Biochemist: This RNA polymerase sigma-70 region 4 domain-containing protein offers a helical surface where greasy side chains lie among histidines and charged groups. How does a nanobody cover the greasy parts without stranding the polar ones?

Target: MDTVGAELHAFLIQLGKKPDCVSHKTAHYVEHILHLLSADDEETLLHFYGIFGHRQETLKSLADERKISMEELAAQIAKHLRQLAITPEWQMVKNLIHPQ

Starting nanobody: QVQLQESGGGLVQAGGSLRLSCAASGRTDSIEAMGWFRKAPGKEREFVAAIDLDNDNAYYADSVKGRFAFSRDNAKNTVYLQMNSLKPEDTAVYYCVALKLIKPGLTINRLKAYWGQGTQVTVSS

Computed backbone of the complex, before any changes:
């Protein structure tokens, strides 16, 4: 896995599995980071991770719906994560959502 | 849309202190967090400290915990970074950052980061 988006990927996985384990403020920051993407690209992430009230779909199901291969969809998701991870907005937010 | 003006940098002996200031002006409504990053020669830009302006919780990089302290004035438009027990490793250009919630046109809200021009901090041994 590309390390640039790995921290964001891990957080979104956890958010999808245990949404009640994040604070309202953390959810607020992450939701508005996702809004940096186009609506279509954000929709893909929302359904892939099953977050913010969206049902999680498998990579295969999403790929079939979009009439592309699973490999093509996985590459798109990785690109979206990388696009978000390099933003100044994410670099700031990731430090606000890991309180120690 | 938001302008950030840093001040308070300079040259100081190891063990000394400096106080950085960052004043925000322009469209400052909906700023939700402010913070500091630093860039030293030969290193990647790194997080130093941030404060959530909604709840006043401050967050610090491990390398500065216990030595640096965040504060702000009552207007919420100016934040300060008190830097104590400075080390040569703290030498860097320090950048203020503000995170604002914006709504471009009639679209959904999103976050946008605004950056200052930076202020040099040099800690001599």
């Amino acid at each position: 896995m590309d390390t640039v988006g790995a921290e964001l990927h891990a957080f979104l996985i956890q958010l999808g599995k245990k949404p009640d384990c994040v604070s309202h403020k953390t959810a607020h920051y992450v939701e508005h980071i996702l809004h940096l993407l186009s609506a279509d690209d954000e929709e893909t992430l929302l359904h892939f991770y099953g977050i913010f009230g969206h049902r999680q779909e498998t990579l295969k199901s999403l790929a079939d719906e979009r009439k592309i291969s699973m490999e093509e969809l996985a590459a798109q998701i990785a690109k979206h994560l990388r696009q978000l991870a390099i933003t100044p907005e994410w670099q700031m937010v990731k430090n606000l959502i890991h309180p120690q | 849309q938001v302008q950030l003006q840093e001040s308070g940098g300079g040259l100081v002996q190891a063990g000394g202190s400096l106080r950085l200031s960052c004043a925000a002006s322009g469209r400052t409504d909906s700023i939700e967090a402010m913070g500091w990053f630093r860039k030293a020669p030969g290193k990647e830009r790194e997080f130093v400290a941030a404060i959530d302006l909604d709840n006043d919780n401050a967050y610090y990089a491990d390398s500065v915990k216990g030595r640096f302290a965040f504060s702000r004035d009552n207007a919420k438009n100016t934040v300060y970074l008190q830097m104590n027990s400075l080390k040569p490793e703290d030498t860097a250009v320090y950048y203020c950052v503000a995170l604002k919630l914006i709504k471009p046109g009639l679209t959904i809200n999103r976050l946008k980061a605004y950056w200052g021009q930076g202020t040099q901090v040099t800690v001599s041994s």

Structural biologist: Mutants let us examine that. Every structure and binding verdict here comes from computation, not experiment. Numbering is sequential along each chain, without an antibody scheme.

Biochemist: Take L99Y in the binder's CDR3, where leucine packs against target Y29, E89 and M92. My colleague expects weaker binding. Do the predictions agree?

Structural biologist: Yes, far weaker, so leucine stays. No reliable pose emerges, and I can only infer that tyrosine is too bulky or polar here.

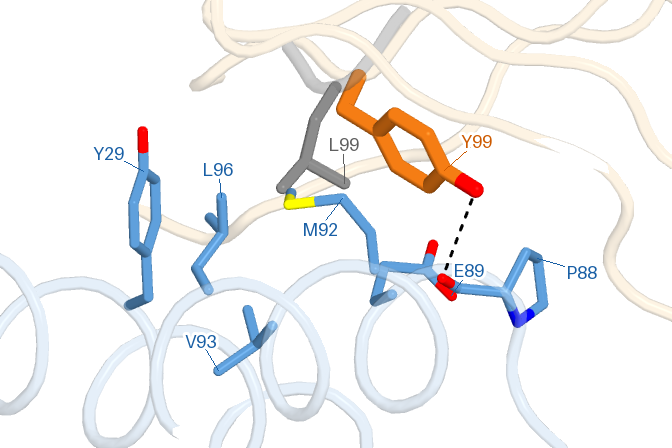
L99Y amid target Y29, E89 and M92, with the old side chain gray, the new one orange and target residues blue. Each close-up shows one of several predicted models, with close polar atoms joined by dashes; the text follows the consensus of the predictions, so the two can differ.

Biochemist: CDR3's I108 rests on target H35. Does I108L improve predicted binding over the starting design?

Structural biologist: Yes, and it becomes the best design so far. Leucine touches the same histidine; moving the branch away from the backbone may improve the fit.

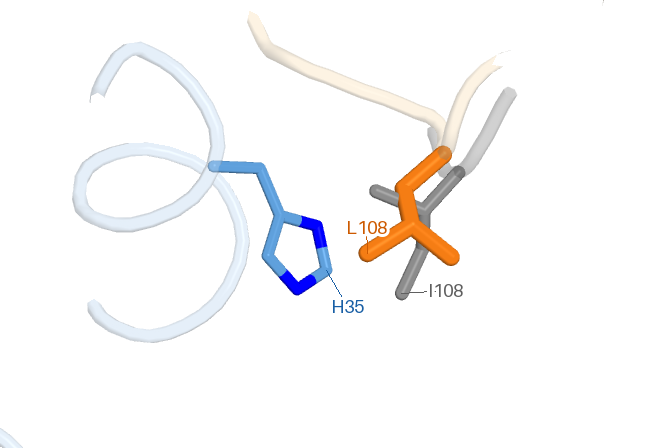
I108L beside target H35.

Biochemist: In CDR2, Y59 lies against target L96 and P99. Does Y59I make the modelled binder less effective?

Structural biologist: Yes, so tyrosine stays. Isoleucine keeps only P99, and binder A33 also loses L96. The shorter side chain probably leaves that leucine less covered.

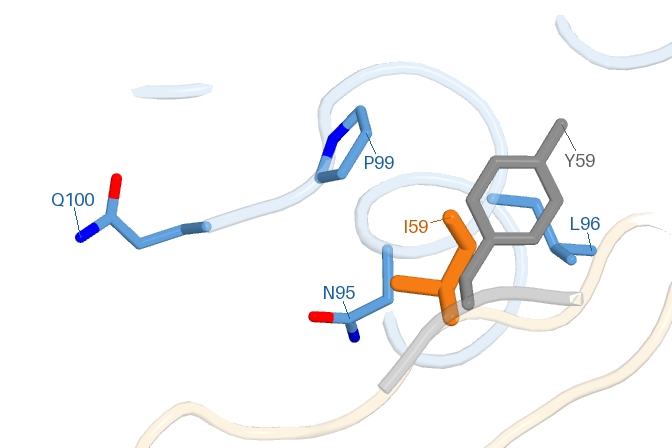
Y59I near target L96 and P99.

Biochemist: CDR3's V97 touches target M92. Is my colleague right to expect poorer binding from V97W?

Structural biologist: Predicted binding is much poorer, and valine stays. Tryptophan still meets M92, but binder A33, A50 and L99 lose contacts with target L96, M92 and Y29, respectively. Its bulk seems to push the surfaces apart.

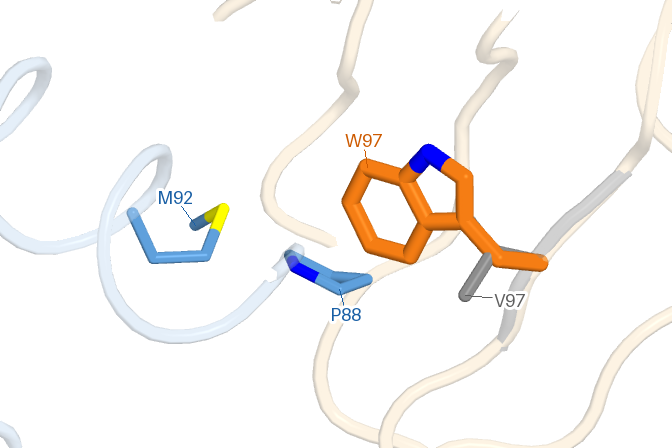
V97W near target P88 and M92, with the old binder superimposed on the new pose.

Biochemist: CDR3's N109 hydrogen-bonds through its backbone to target H35. Is N109P computed to improve on the best design so far?

Structural biologist: Yes, and it carries forward. The backbone bond survives, and binder Y59 gains contact with target H98. Proline may stiffen the loop in a useful shape.

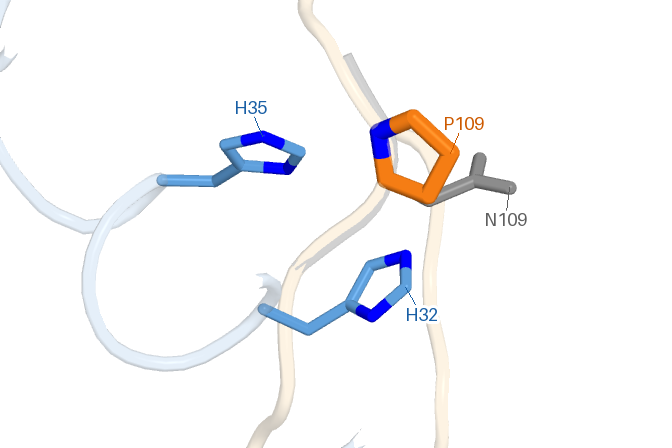
N109P near target H32 and H35.

Biochemist: A50, in CDR2, contacts target M92. Does A50I weaken predicted binding?

Structural biologist: Yes, greatly, so alanine remains. Isoleucine reaches target M92, N95 and L96, so the contacts don't explain the loss. Branching beside the backbone may fit poorly here.

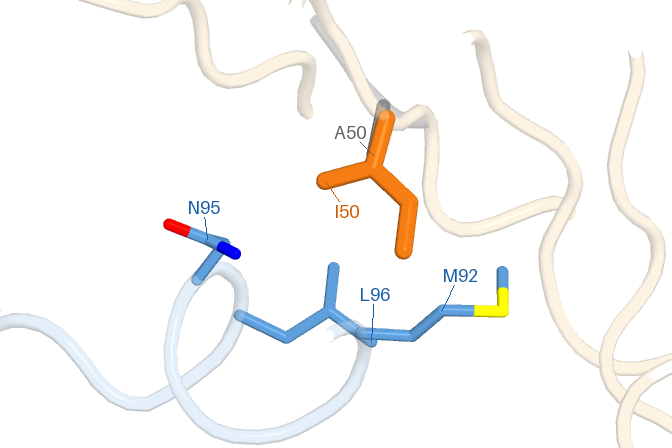
A50I beside target M92, N95 and L96.

Biochemist: Binder L108 sits on target H35. My colleague expects L108F to bind more poorly. Is that the prediction?

Structural biologist: It is, and leucine stays. Phenylalanine also meets H35, so shape, rather than the contact itself, presumably distinguishes them.

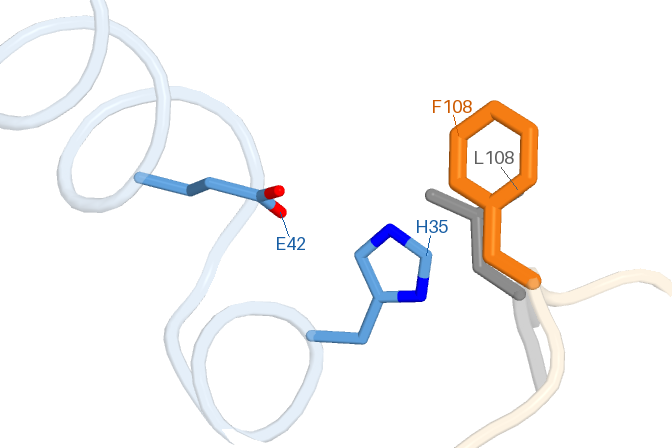
L108F near target H35 and E42.

Biochemist: Now D54N with L111S. CDR2's D54 forms a salt bridge with target K25. CDR3's L111 packs against target Y29, H32 and I33, with a backbone hydrogen bond to H32. Does predicted binding improve?

Structural biologist: No, it declines sharply, and both are dropped. N54 scarcely reaches K25, while S111 trades leucine's contacts for target E89. Lost charge pairing and lost hydrophobic cover could both contribute.

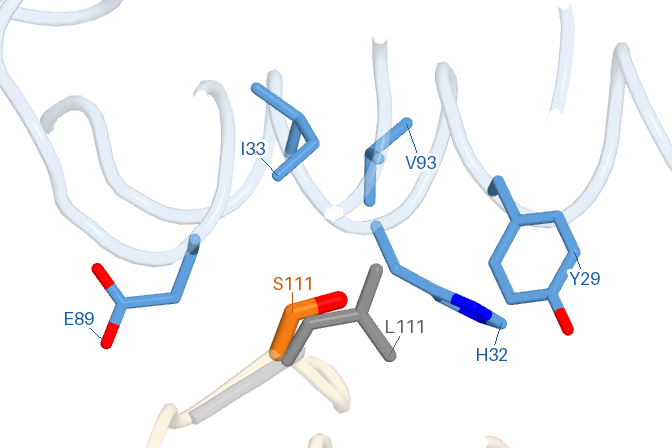
L111S, from the double mutant, amid target Y29, H32, I33 and E89.

Biochemist: Binder Y59 now touches target L96 and H98. Does Y59F make the modelled binder less effective?

Structural biologist: No, about equally effective, and tyrosine stays. Phenylalanine contacts target L96 and P99, suggesting that the hydroxyl adds little.

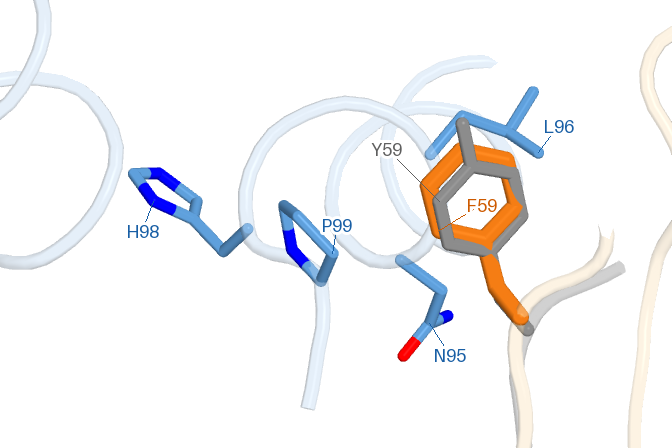
Y59F near target L96, H98 and P99.

Biochemist: Consider Y59R with L111Y, replacing the binder's contacts with target L96 and H98 and with Y29, H32 and I33. Is my colleague right to expect weaker binding?

Structural biologist: No, it is predicted to be stronger, making this the best design so far. R59 lies along target N95, L96 and Q100 and hydrogen-bonds to the backbone of L96 and H98. Y111 keeps leucine's packing partners, adds target E89 and V93, and hydrogen-bonds to H28. Binder A58 also gains a backbone bond to target Q100. Arginine suits exposed carbonyls and a ring suits a broad patch, but this mutant cannot apportion the credit.

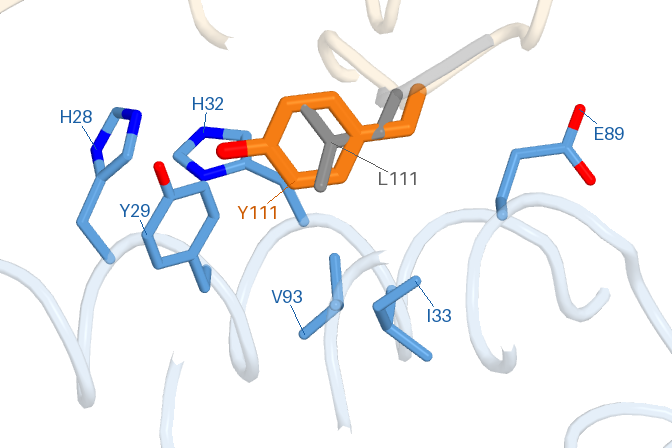
L111Y, from the double mutant, among target H28, Y29, H32, I33, E89 and V93.

Biochemist: Binder A50 now touches target L96, and CDR3's K112 only grazes target E89. Does A50M with K112N improve computed binding?

Structural biologist: No, it is on a par, and neither is kept. M50 contacts target M92 and L96, while N112 stays marginal. Flexible methionine may settle where isoleucine could not, though the accompanying mutations differ.

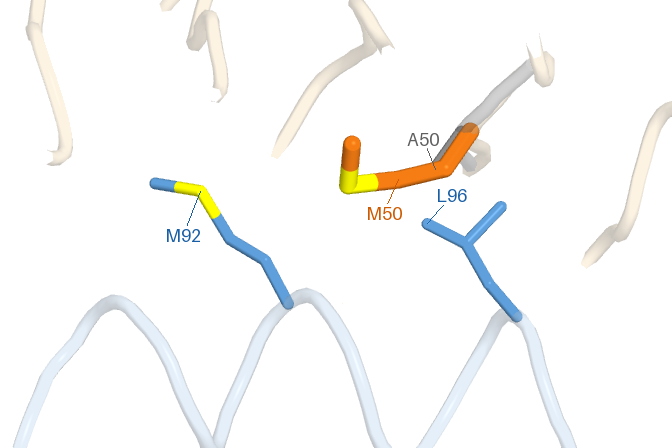
A50M, from the double mutant, beside target M92 and L96.

Biochemist: CDR3's L101 packs against target H32. Does L101Y reduce predicted binding?

Structural biologist: Yes, severely, so leucine stays. Tyrosine touches target H28 and H32 and hydrogen-bonds to H32, but binder A58 loses its bond to Q100. Accommodating the ring may disturb the wider fit.

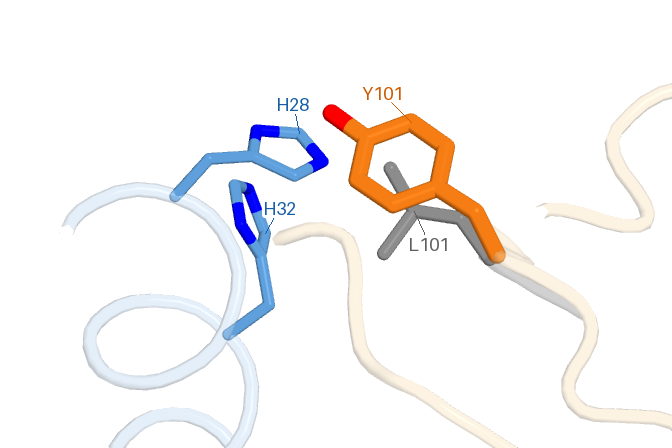
L101Y beside target H28 and H32.

Biochemist: What of D54N alone, at the salt bridge to target K25? My colleague expects poorer binding.

Structural biologist: The prediction is far poorer, and aspartate stays. N54 has no stable partner and the binder shifts, its E32 leaving target H28 and its E44 pairing with target R82. Charge pairing with K25 probably helps hold the orientation.

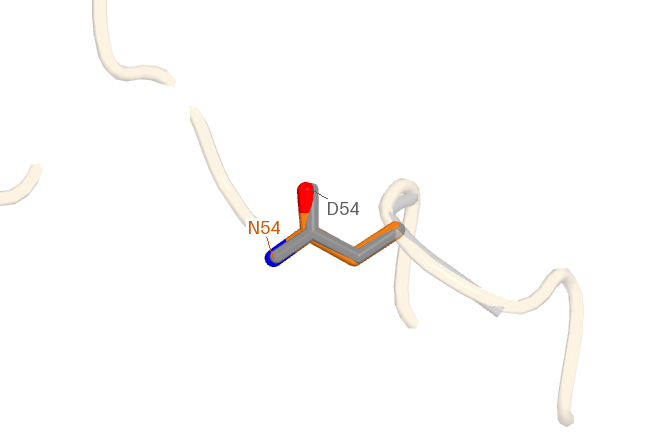
D54N, with the old binder superimposed on the new pose and no target residue near enough to draw.

Biochemist: Now D54Y with Y111W. Binder D54 pairs with target K25, while Y111 bonds to H28 and covers Y29, H32, I33, E89 and V93. Is predicted binding improved?

Structural biologist: No, it is comparable, and neither carries forward. Y54 hardly touches K25, but binder E32 takes over the salt bridge, which may compensate. W111 covers much the same patch and hydrogen-bonds to target Y29's backbone. Their separate effects are unresolved.

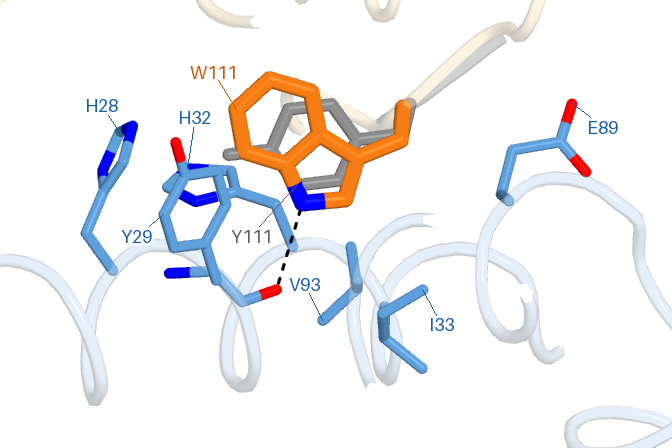
Y111W, from the double mutant, among target H28, Y29, H32, I33 and E89.

Biochemist: Does Y111A, replacing the ring over that same patch, make the modelled binder less effective?

Structural biologist: Yes, far less, so tyrosine stays. Alanine retains only target H32 and E89, and several contacts elsewhere disappear. A methyl group probably leaves too much uncovered.

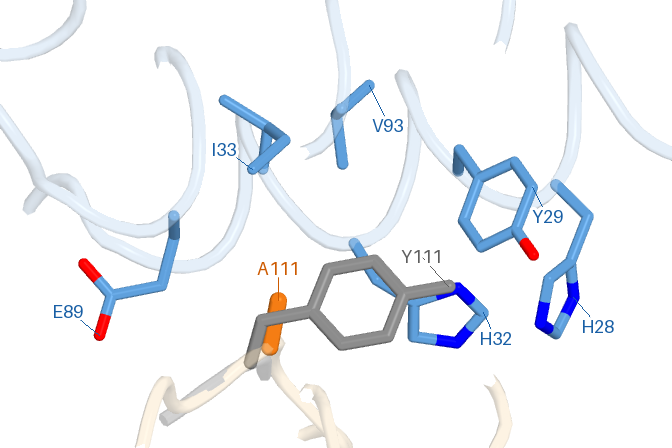
Y111A amid target Y29, H32, I33 and E89.

Biochemist: CDR2's N55 just brushes target K25. Is my colleague right to expect weaker binding from N55M?

Structural biologist: No, predicted binding is similar, and asparagine stays. Methionine is equally distant, so this position seems peripheral.

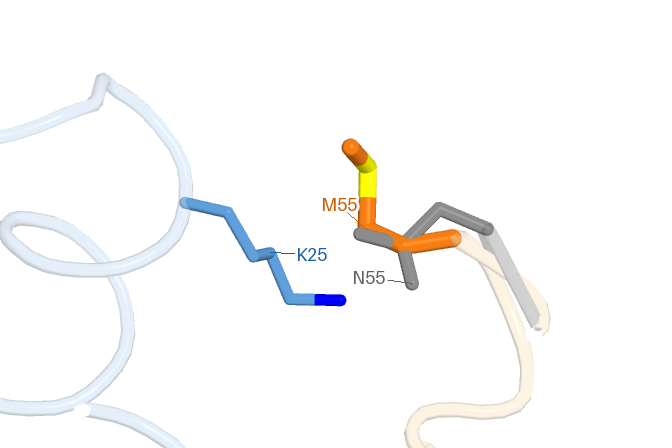
N55M near target K25.

Biochemist: Binder Y111 spans the patch from target H28 to V93. Does Y111V improve computed binding?

Structural biologist: No, it declines, and tyrosine stays. Valine touches target H32, I33 and E89 but misses H28, Y29 and V93. That partial cover may explain a milder loss than alanine's.

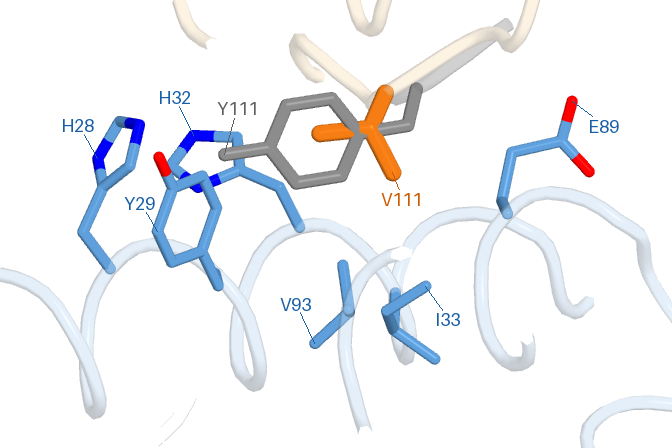
Y111V amid target Y29, H32, I33, E89 and V93.

Biochemist: Binder L101 touches target H32. CDR3's A113 contacts target P88 and E89, bonding to E89 through its backbone. Does L101I with A113L weaken predicted binding?

Structural biologist: No, it is about equal, and neither is kept. Both retain their partners, although binder Y111 loses its bond to target H28. These aliphatic replacements seem tolerated together.

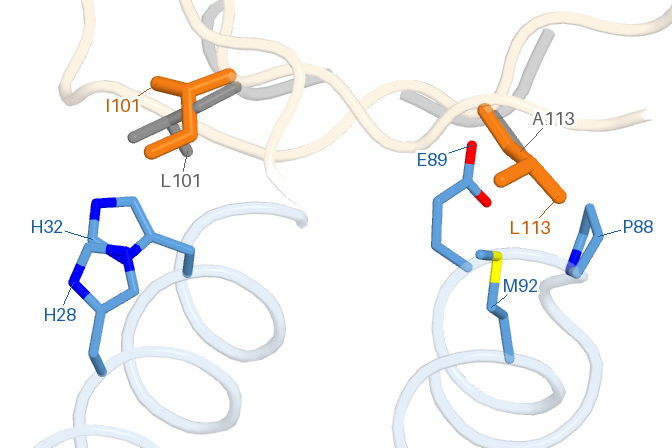
L101I and A113L near target H32, P88 and E89.

Biochemist: Y111F removes the binder hydroxyl that bonds to target H28. My colleague expects poorer binding. Do the predictions agree?

Structural biologist: No, they are comparable, and tyrosine stays. Phenylalanine loses that bond but keeps all five packing partners, suggesting that the ring matters more than the hydroxyl.

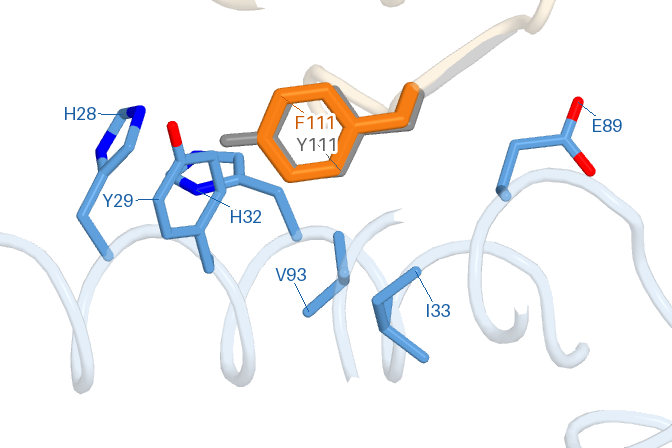
Y111F among target H28, Y29, H32, I33, E89 and V93.

Biochemist: Which design is best overall?

Structural biologist: The one carrying Y59R, I108L, N109P and L111Y. It is predicted to bind far better than the start, with a confidently modelled interface.

Final nanobody: QVQLQESGGGLVQAGGSLRLSCAASGRTDSIEAMGWFRKAPGKEREFVAAIDLDNDNARYADSVKGRFAFSRDNAKNTVYLQMNSLKPEDTAVYYCVALKLIKPGLTLPRYKAYWGQGTQVTVSS

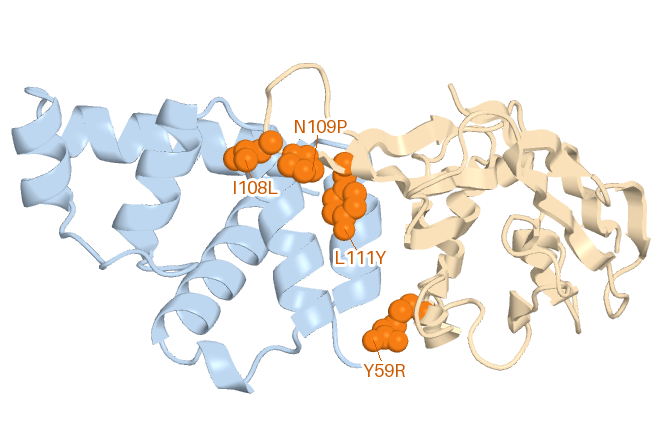
The final complex, target pale blue and binder pale orange, with side chains that differ from the start as orange spheres.

Biochemist: So what does this target want from a binder?

Structural biologist: The predictions favor an aromatic ring at binder 111, covering target Y29, H32, I33, E89 and V93. They favor leucine at 108 and proline at 109 beside target H35, and an acidic partner for target K25, supplied by binder D52 and D54. Arginine at 59 suits the target backbone around L96 and H98, though its gain appears only alongside L111Y.

Around target M92 and H32, they favor modest aliphatic side chains: binder A50, V97, L99 and L101. Avoid the large aromatics tried at 97, 99, 101 and 108, isoleucine at 50 or 59, small residues at 111, and removing D54's charge without another acid taking its place.